A minibinder for a Flavobacterium thioredoxin domain-containing protein

The surface covered by the binder was a patchwork of helices and loops on a thioredoxin domain-containing protein from Flavobacterium. It included a pair of tryptophans, a loop rich in aspartate, and a segment where lysine and arginine flanked a serine. The binder was a helical miniprotein of 91 residues. All structures and binding effects described here were predicted by computation, and none was measured in a laboratory.

Target sequence: MKNRILFFILLFTFLSNAQENCNLQFSKKDEIYAIDTKDLKCIAENSKTKNTIFFTFGVWCKPCRLHLPNAIQFSIENNIDLYILLVEAEGDEKTKEAIKYLKGIKEDIKIVILKDELYGTKRSEKNKKFVTEITPKDFENIDDYSKYILLNNKGEILMVTNWKDNNGNDWRDDSKMIQKKILPLL

Starting binder sequence: SEAEEKIANGVGDEEAERLAEFFAKFSDEDLNALIEAVEKKDRKRVKEIVERAAKEAGAEEYLELYAQNFGDNPSDSRLEVLKILVEEVLA

The two are predicted to dock like this:
């Protein structure tokens, strides 16, 4: 009896993550955490890895779906703490669809969503406001999707990619962009 | 193509088709006026044209789809996507 209780406590602590340390807002509508820029940086600061990536995603977004396997593989190979950041409204059907899609690819994939309260409910305005906040001033402010937001473990943003970072390559395949723009910053 | 790449990076394939259906309901005069407003970055004029043309075409049901992709005050990058979509309809 006592050994089984201790086992469940230890199993629970193995399921703990940086999201709990940052006092994240839980979205009951989607059963995932809703975040803002402050939370994003806190997650990176509290990660056990040197680097954290937030990859912006919508299920309707073809580049997001095509690039996702590369984002996952690169993160595994380089010990990067990967979060998929949803850009639809909390509780929206496209949010539910995205969660189902992502879990189907990798059951333990970490999913977070932009706060409706802070960013609104319309995808374009939500993403525009968030991207403006997260993009360092010396980076071009482009509110596209399939963005890699790379942080160090001090919560500093090292890179925010956009579609131009893959110029000269097949837009369906971001592997060369990852090697050129992200890998050197690890 | 470059147009295909910019649409894919800005809008999903299924939503791009629905937005093309929406803009195809506009007159050529309104589509050209819309392109001109986008080129001038006149966001107020863009909104006025879209809302009026949608009402005149009986296509107001598409306005939520439009707002989800462009909003009331689209960024420069969103305006470029909008221009490409409208130009593809005119072609």
């Amino acid at each position: 009896m006592k050994n089984r209780i201790l086992f469940f406590i230890l199993l629970f602590t193995f399921l703990s993550n940086a999201q709990e340390n940052c006092n994240l807002q839980f979205s009951k509508k989607d059963e995932i955490y809703a975040i803002d820029t402050k939370d994003l940086k806190c997650i990176a600061e509290n990660s056990k890895t040197k680097n954290t990536i937030f990859f912006t995603f919508g299920v309707w977004c073809k580049p997001c779906r095509l690039h996702l396997p590369n984002a996952i593989q690169f993160s595994i190979e380089n010990n990067i703490d990967l979060y998929i950041l949803l850009v639809e409204a909390e509780g929206d059907e496209k949010t539910k669809e995205a969660i189902k899609y992502l879990k189907g690819i990798k059951e333990d994939i970490k999913i977070v969503i932009l706060k409706d309260e802070l960013y609104g409910t319309k995808r374009s305005e939500k993403n525009k406001k968030f991207v403006t906040e997260i993009t360092p001033k010396d980076f071009e402010n482009i509110d596209d999707y399939s963005k890699y937001i790379l942080l160090n473990n001090k919560g500093e943003i090292l890179m925010v990619t956009n579609w131009k970072d893959n110029n000269g390559n097949d837009w369906r395949d971001d592997s060369k962009m990852i090697q050129k723009k992200i890998l050197p910053l690890l | 193509s470059e147009a295909e790449e910019k649409i894919a990076n800005g809008v999903g394939d299924e939503e791009a088709e629905r937005l093309a259906e929406f803009f195809a309901k506009f007159s050529d005069e309104d589509l050209n006026a819309l392109i001109e407003a986008v080129e001038k970055k006149d966001r107020k004029r863009v909104k006025e044209i879209v809302e009026r043309a949608a009402k005149e075409a009986g296509a107001e049901e598409y306005l939520e789809l439009y707002a989800q992709n462009f909003g009331d005050n689209p960024s420069d990058s969103r305006l470029e996507v909008l221009k490409i979509l409208v130009e593809e309809v005119l072609a």

In the starting model, the binder's first helix lay against target W163 and W171, and its second formed salt bridges with target K62 and R123. The fifth helix and the following loop met the target between K122 and K128, while that loop and the sixth helix reached target D143. Each candidate was made by replacement in the best binder so far, the incumbent, and was compared with it.

1. E15D shortened a glutamate in the binder's second helix that formed a salt bridge with target R123. The variant was predicted to show weaker binding than the incumbent and was set aside. The aspartate still paired with R123 and also reached target K94, so the contacts alone did not explain the loss. The longer glutamate may have met the arginine with better geometry.

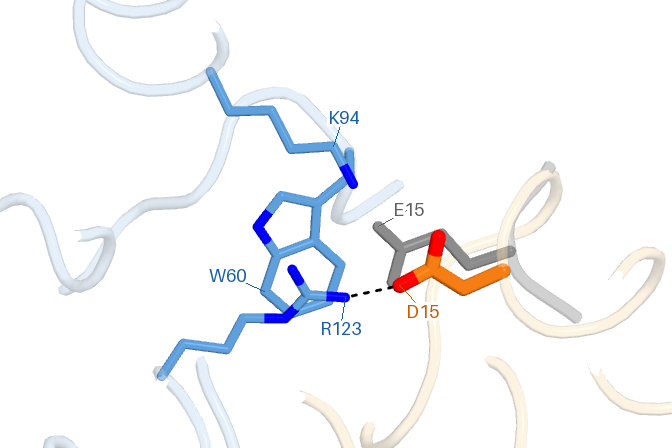
E15D, with the old side chain in gray, the new one in orange, and target W60, K94 and R123 in blue. Dashes in these pictures mark polar contacts in a single prediction; the text counts only contacts that most of the models share.

2. N69K replaced a fifth-helix asparagine that hydrogen-bonded to target R123 and, through its backbone, to target S124. The sequence containing it bound far more loosely in the calculation and was dropped. No reliable arrangement of the complex emerged, but a long, positively charged lysine would plausibly have been repelled by the arginine.

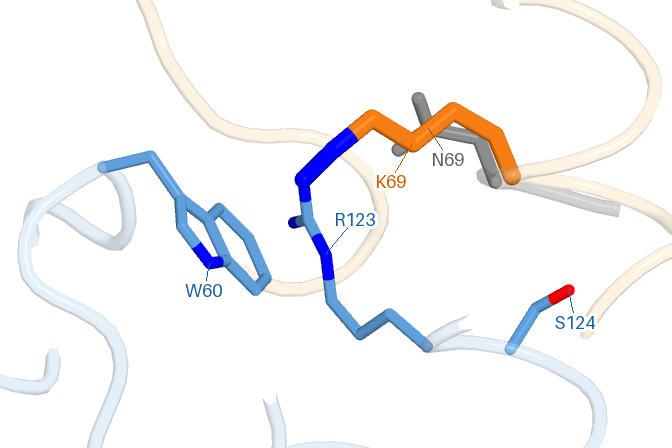
N69K, shown with target W60, R123 and S124.

3. Q68N shortened the neighboring glutamine, which hydrogen-bonded to the backbone of target R123 and shared a backbone-to-backbone bond with target S124. The replacement was predicted to be affinity-neutral, and the incumbent stayed. Binder N68 held S124 through its backbone, while the bond to R123 and the salt bridge from binder E64 to target K122 disappeared. Main-chain pairing seemed to matter more here than side-chain reach.

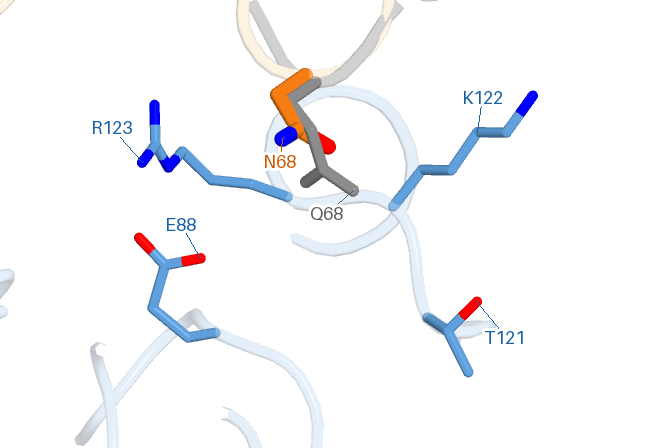
Q68N, shown with target E88, T121, K122 and R123.

4. E15A removed the second-helix carboxylate that paired with target R123. This binder was expected to hold the target far less avidly than the incumbent and was discarded. Its placement on the target was uncertain. Taken with the milder loss from aspartate, the result suggested that position 15 needed a negative charge, preferably at the length of glutamate.

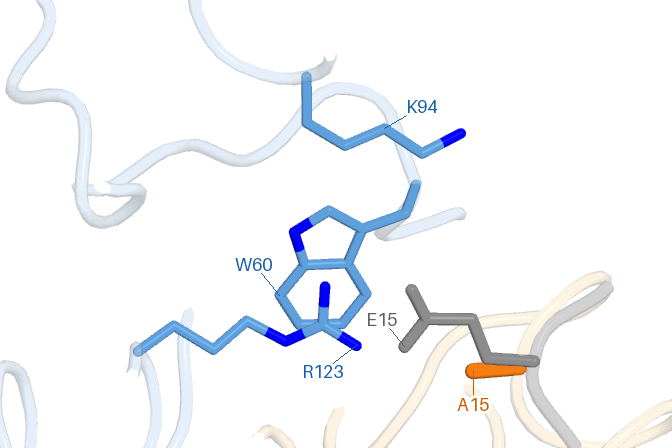
E15A, shown with target W60, K94 and R123.

5. G12T put a branched side chain on a binder loop glycine that only grazed target W60. The change sharply decreased the computed affinity and was not kept. The model offered no trustworthy contacts to inspect. Glycine allows tight approaches and backbone angles that threonine resists, and the turn between the first two helices may have depended on either.

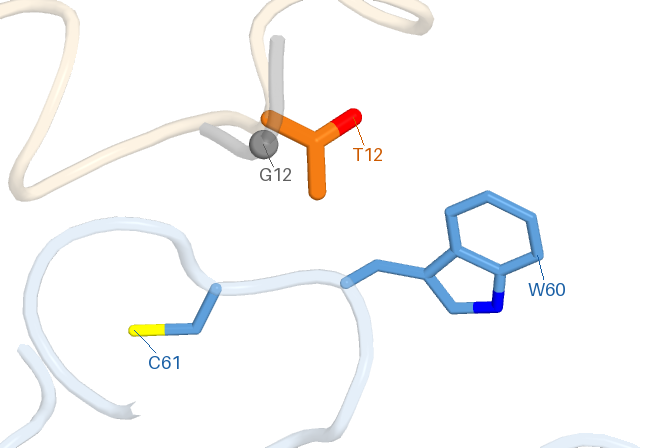
G12T, shown with target W60 and C61.

6. D13N neutralized a second-helix aspartate that rested against target K62 and formed a salt bridge with it. Predicted binding was on par with the incumbent, which was retained. The asparagine still lay against K62 without the charge pairing, and binder E2 gained contact with target W163. This salt bridge apparently contributed little, as is common for ion pairs exposed to water.

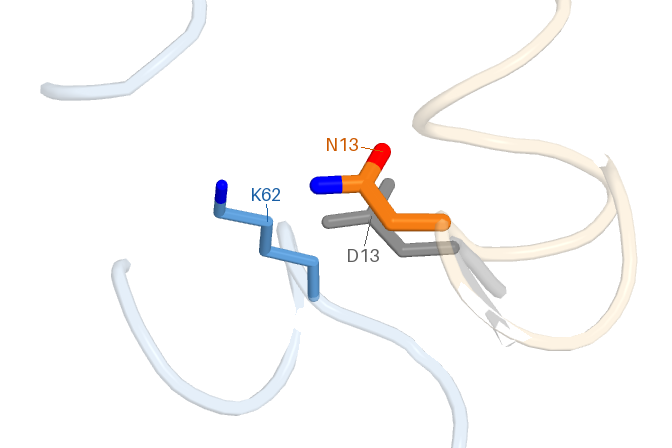
D13N, shown with target K62.

7. G71K introduced lysine into the loop after the binder's fifth helix, where glycine lightly brushed target S124 and E125. The resulting sequence was modelled as binding much more loosely and was rejected. With no dependable bound structure, the cause could only be inferred: a long side chain may have crowded the target or distorted the loop, outweighing any attraction to E125.

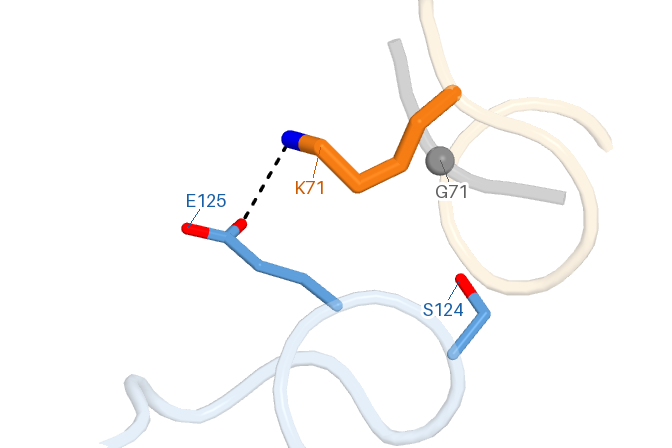
G71K, shown with target S124 and E125.

8. R78M exchanged a sixth-helix arginine, which lay against target D143, for an uncharged chain of nearly the same reach. The prediction classed it as affinity-neutral, and arginine stayed. Methionine made only glancing contact with D143, which suggested that a positive charge at this position was dispensable despite the acidic neighbor.

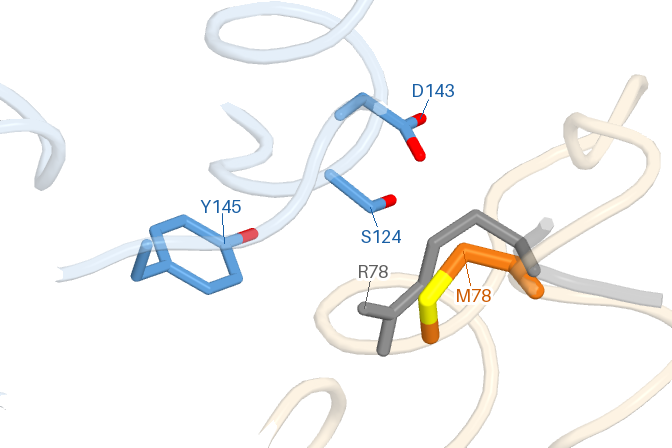
R78M, shown with target S124, D143 and Y145.

9. A8I+E64N enlarged a first-helix alanine that sat against target W171 and neutralized a fifth-helix glutamate paired with target K122. The candidate was expected to bind far less avidly than the incumbent and went no further. It could not be placed reliably, and neither replacement was tested alone. Crowding by isoleucine was a reasonable suspicion, since candidate 3 had lost the same salt bridge without evident cost.

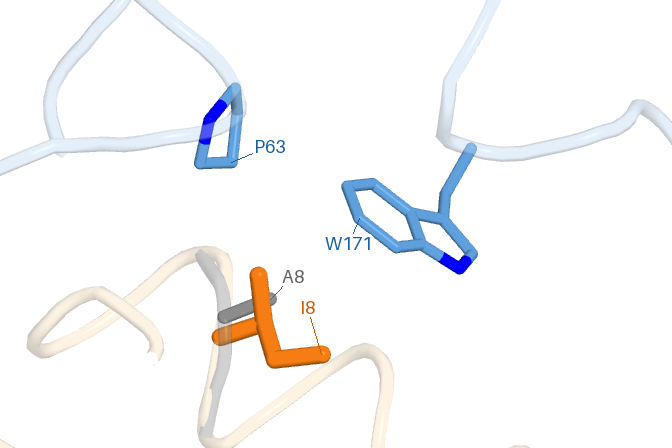
The A8I replacement, shown with target P63 and W171.

10. E5M+K6R altered adjacent first-helix residues, a glutamate lying against target W171 and a lysine lying against target W163. Together the changes increased the predicted affinity, and this candidate became the incumbent. Binder M5 touched both tryptophans and R6 stayed on W163, while binder D13 lost its salt bridge with target K62. Flexible, nonpolar methionine probably suited the indole rings, and arginine can stack on them, but the gain could not be assigned to either replacement alone.

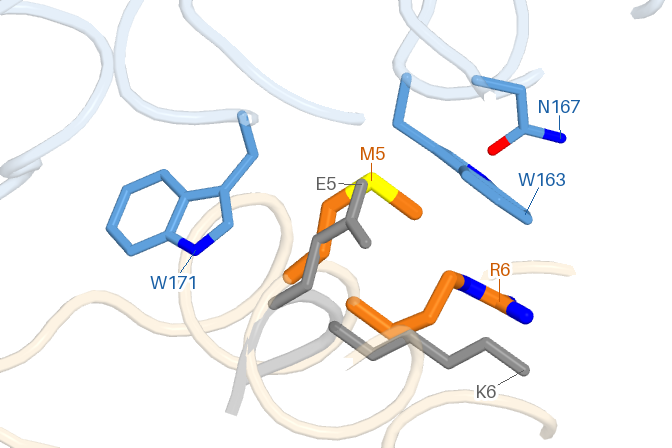
E5M+K6R, shown with target W163, N167 and W171.

11. R78Q returned to the sixth-helix arginine, which in the new incumbent only skimmed target D143 and Y145. The variant was predicted to show weaker binding and was not adopted. Glutamine lay against D143 and hydrogen-bonded to it and to the backbone of target S124. Elsewhere, binder E15 gained a salt bridge with target K94, and binder E64 lost its bridge with target K122. These contacts did not readily explain the decline, nor did loss of charge, since methionine had been tolerated in the earlier background.

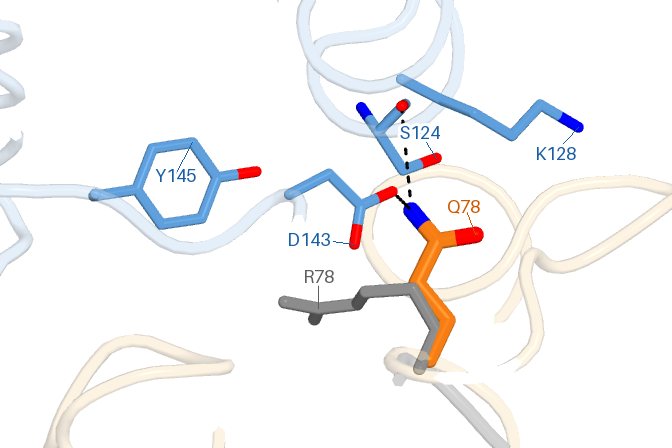
R78Q, shown with target S124, K128, D143 and Y145.

12. R6Y placed an aromatic ring where the first-helix arginine rested on target W163. The sequence containing it bound with essentially unchanged tightness in the model, so arginine was kept. Tyrosine also lay on W163. Binder D13 traded close packing for a salt bridge with target K62, and backbone hydrogen bonding to target S124 shifted from binder A67 and Q68 to N69. Either side chain seemed able to cover the tryptophan.

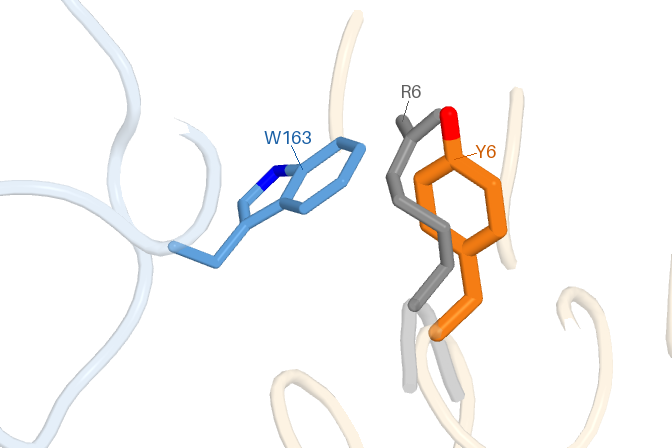
R6Y, shown with target W163.

13. V11F enlarged a valine in the loop after the binder's first helix, where it had only marginal contact with target W60. The replacement was computed to be affinity-enhancing and was carried forward. Phenylalanine, too, scarcely reached W60. Binder N9 moved from target W163 to P63, binder D13 no longer lay against target K62, and binder A67 lost a backbone bond to target S124. No direct contact accounted for the gain, which may have come from a change in how the loop settled.

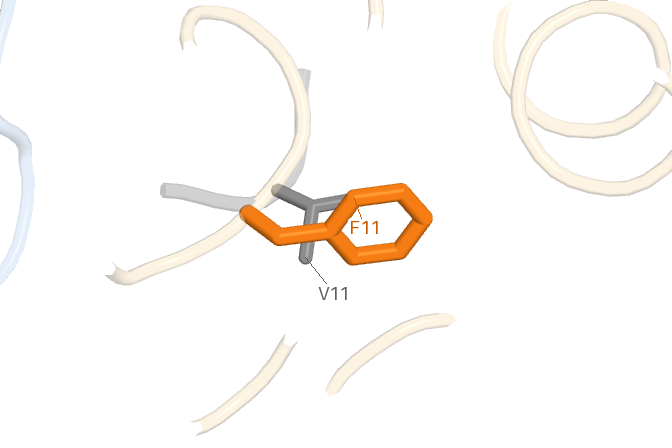
V11F, with no target residue near enough to be drawn.

14. R6E reversed the charge of the first-helix residue lying on target W163. This binder was expected to engage the target far less avidly than the incumbent and was discarded. Glutamate still touched W163, but salt bridges from binder E4 to target R172 and from binder D13 to target R65 vanished, as did contact between binder S77 and target I142. New contacts with target W60 and K62 did not compensate. Since lysine, arginine and tyrosine had all been accommodated, negative charge beside the electron-rich indole was the likely liability.

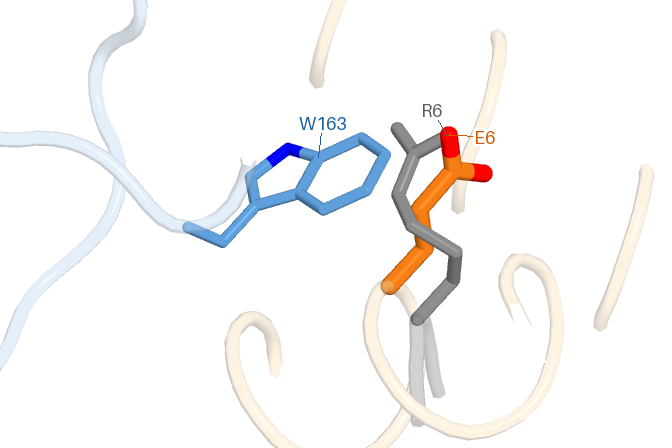
R6E, shown with target W163.

15. G10F added a ring at the end of the first helix, where glycine had made no consistent contact with the target. The change increased the modelled affinity and passed into the incumbent. Phenylalanine lay against target D143 and D144. Binder N9 paired its backbone with that of target Y145 and returned from target P63 to W163, while binder R78 met target S124 and binder D13 lost its bridge to target R65. The ring probably filled vacant space along the acidic loop and steadied the backbone pairing.

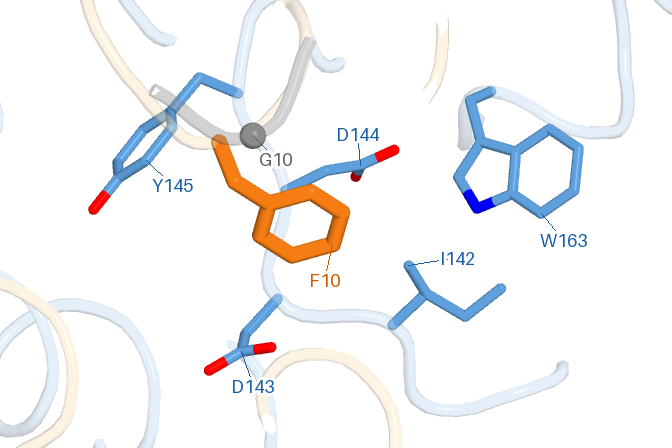
G10F, shown with target I142, D143, D144, Y145 and W163.

16. S77R replaced a small sixth-helix serine that sat against target I142. The variant was predicted to show far weaker binding than the incumbent and was rejected. Arginine touched target I142, D143 and W163, and binder F10 and S75 gained contact with target Y145 and D143, respectively, while binder E4 left target W171. The broader contact gave no clear reason for so large a loss. Fitting a bulky, charged group there may have cost too much in strain or displaced water.

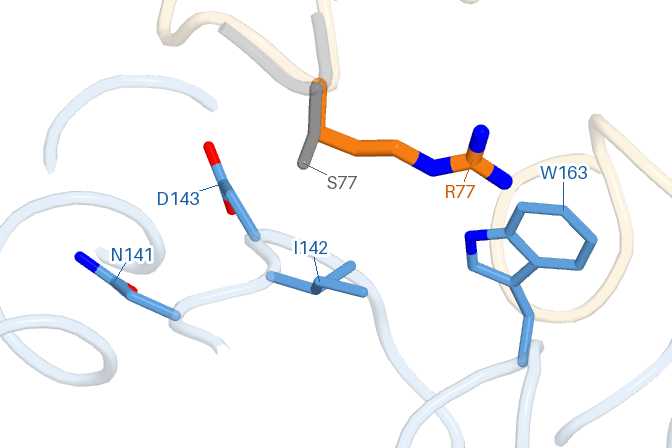
S77R, shown with target N141, I142, D143 and W163.

17. N9F replaced the first-helix asparagine that lay against target W163 and paired its backbone with target Y145. The sequence containing it was predicted to bind more tightly and became the incumbent. Phenylalanine preserved the backbone bond and nestled among target P63, H67, D144, S146, W163 and W171, while binder M5 gained contact with target N167. The ring appeared to fill a partly aromatic pocket that the smaller, polar asparagine had left open.

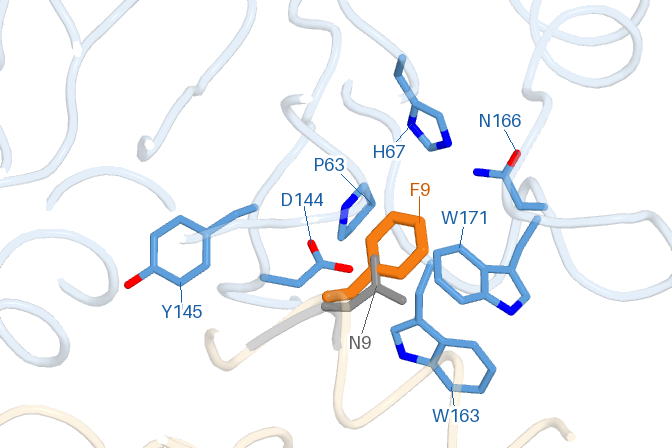
N9F, shown with target P63, H67, D144, Y145, W163, N166 and W171.

The best design overall was candidate 17, which carried E5M+K6R+N9F+G10F+V11F. It was predicted to bind far better than the starting design, and its interface was modelled with confidence.

Final binder sequence: SEAEMRIAFFFGDEEAERLAEFFAKFSDEDLNALIEAVEKKDRKRVKEIVERAAKEAGAEEYLELYAQNFGDNPSDSRLEVLKILVEEVLA

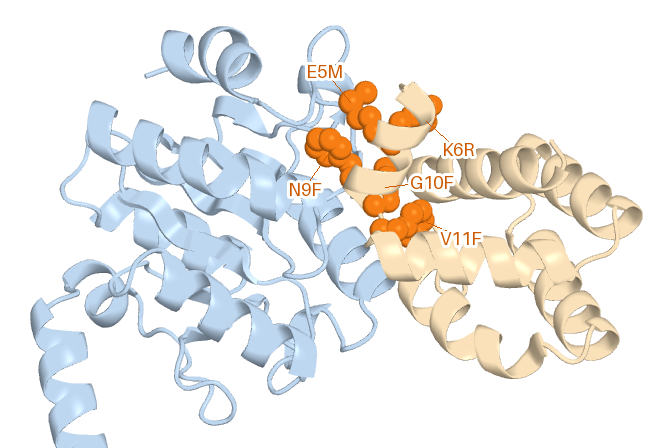
The final complex, with the target in pale blue, the binder in pale orange, and side chains that differ from the start as orange spheres.

Against this target, the predictions favored large nonpolar side chains on and just after the binder's first helix. F9 occupied the pocket beside target W163 and W171, F10 covered target D143 and D144, and F11 helped with little direct contact. M5 and R6, favored as a pair, covered the tryptophans, and tyrosine served about as well at position 6. On the polar side, the models favored glutamate at binder position 15 and asparagine at 69 near target R123, and kept backbone pairing between position 68 and target S124. The binder tolerated asparagine at 13 and 68, and methionine, though not glutamine, at 78.

The predictions argued against shortening or neutralizing binder E15, placing an acid at position 6, putting long basic residues at 69 or 77, giving up the loop glycines at 12 and 71, and combining A8I with E64N. Extra polar contacts were no guarantee of improvement. The favored binder filled the space around the target's tryptophans and acidic loop while keeping its glycine turns and its salt bridge to target R123.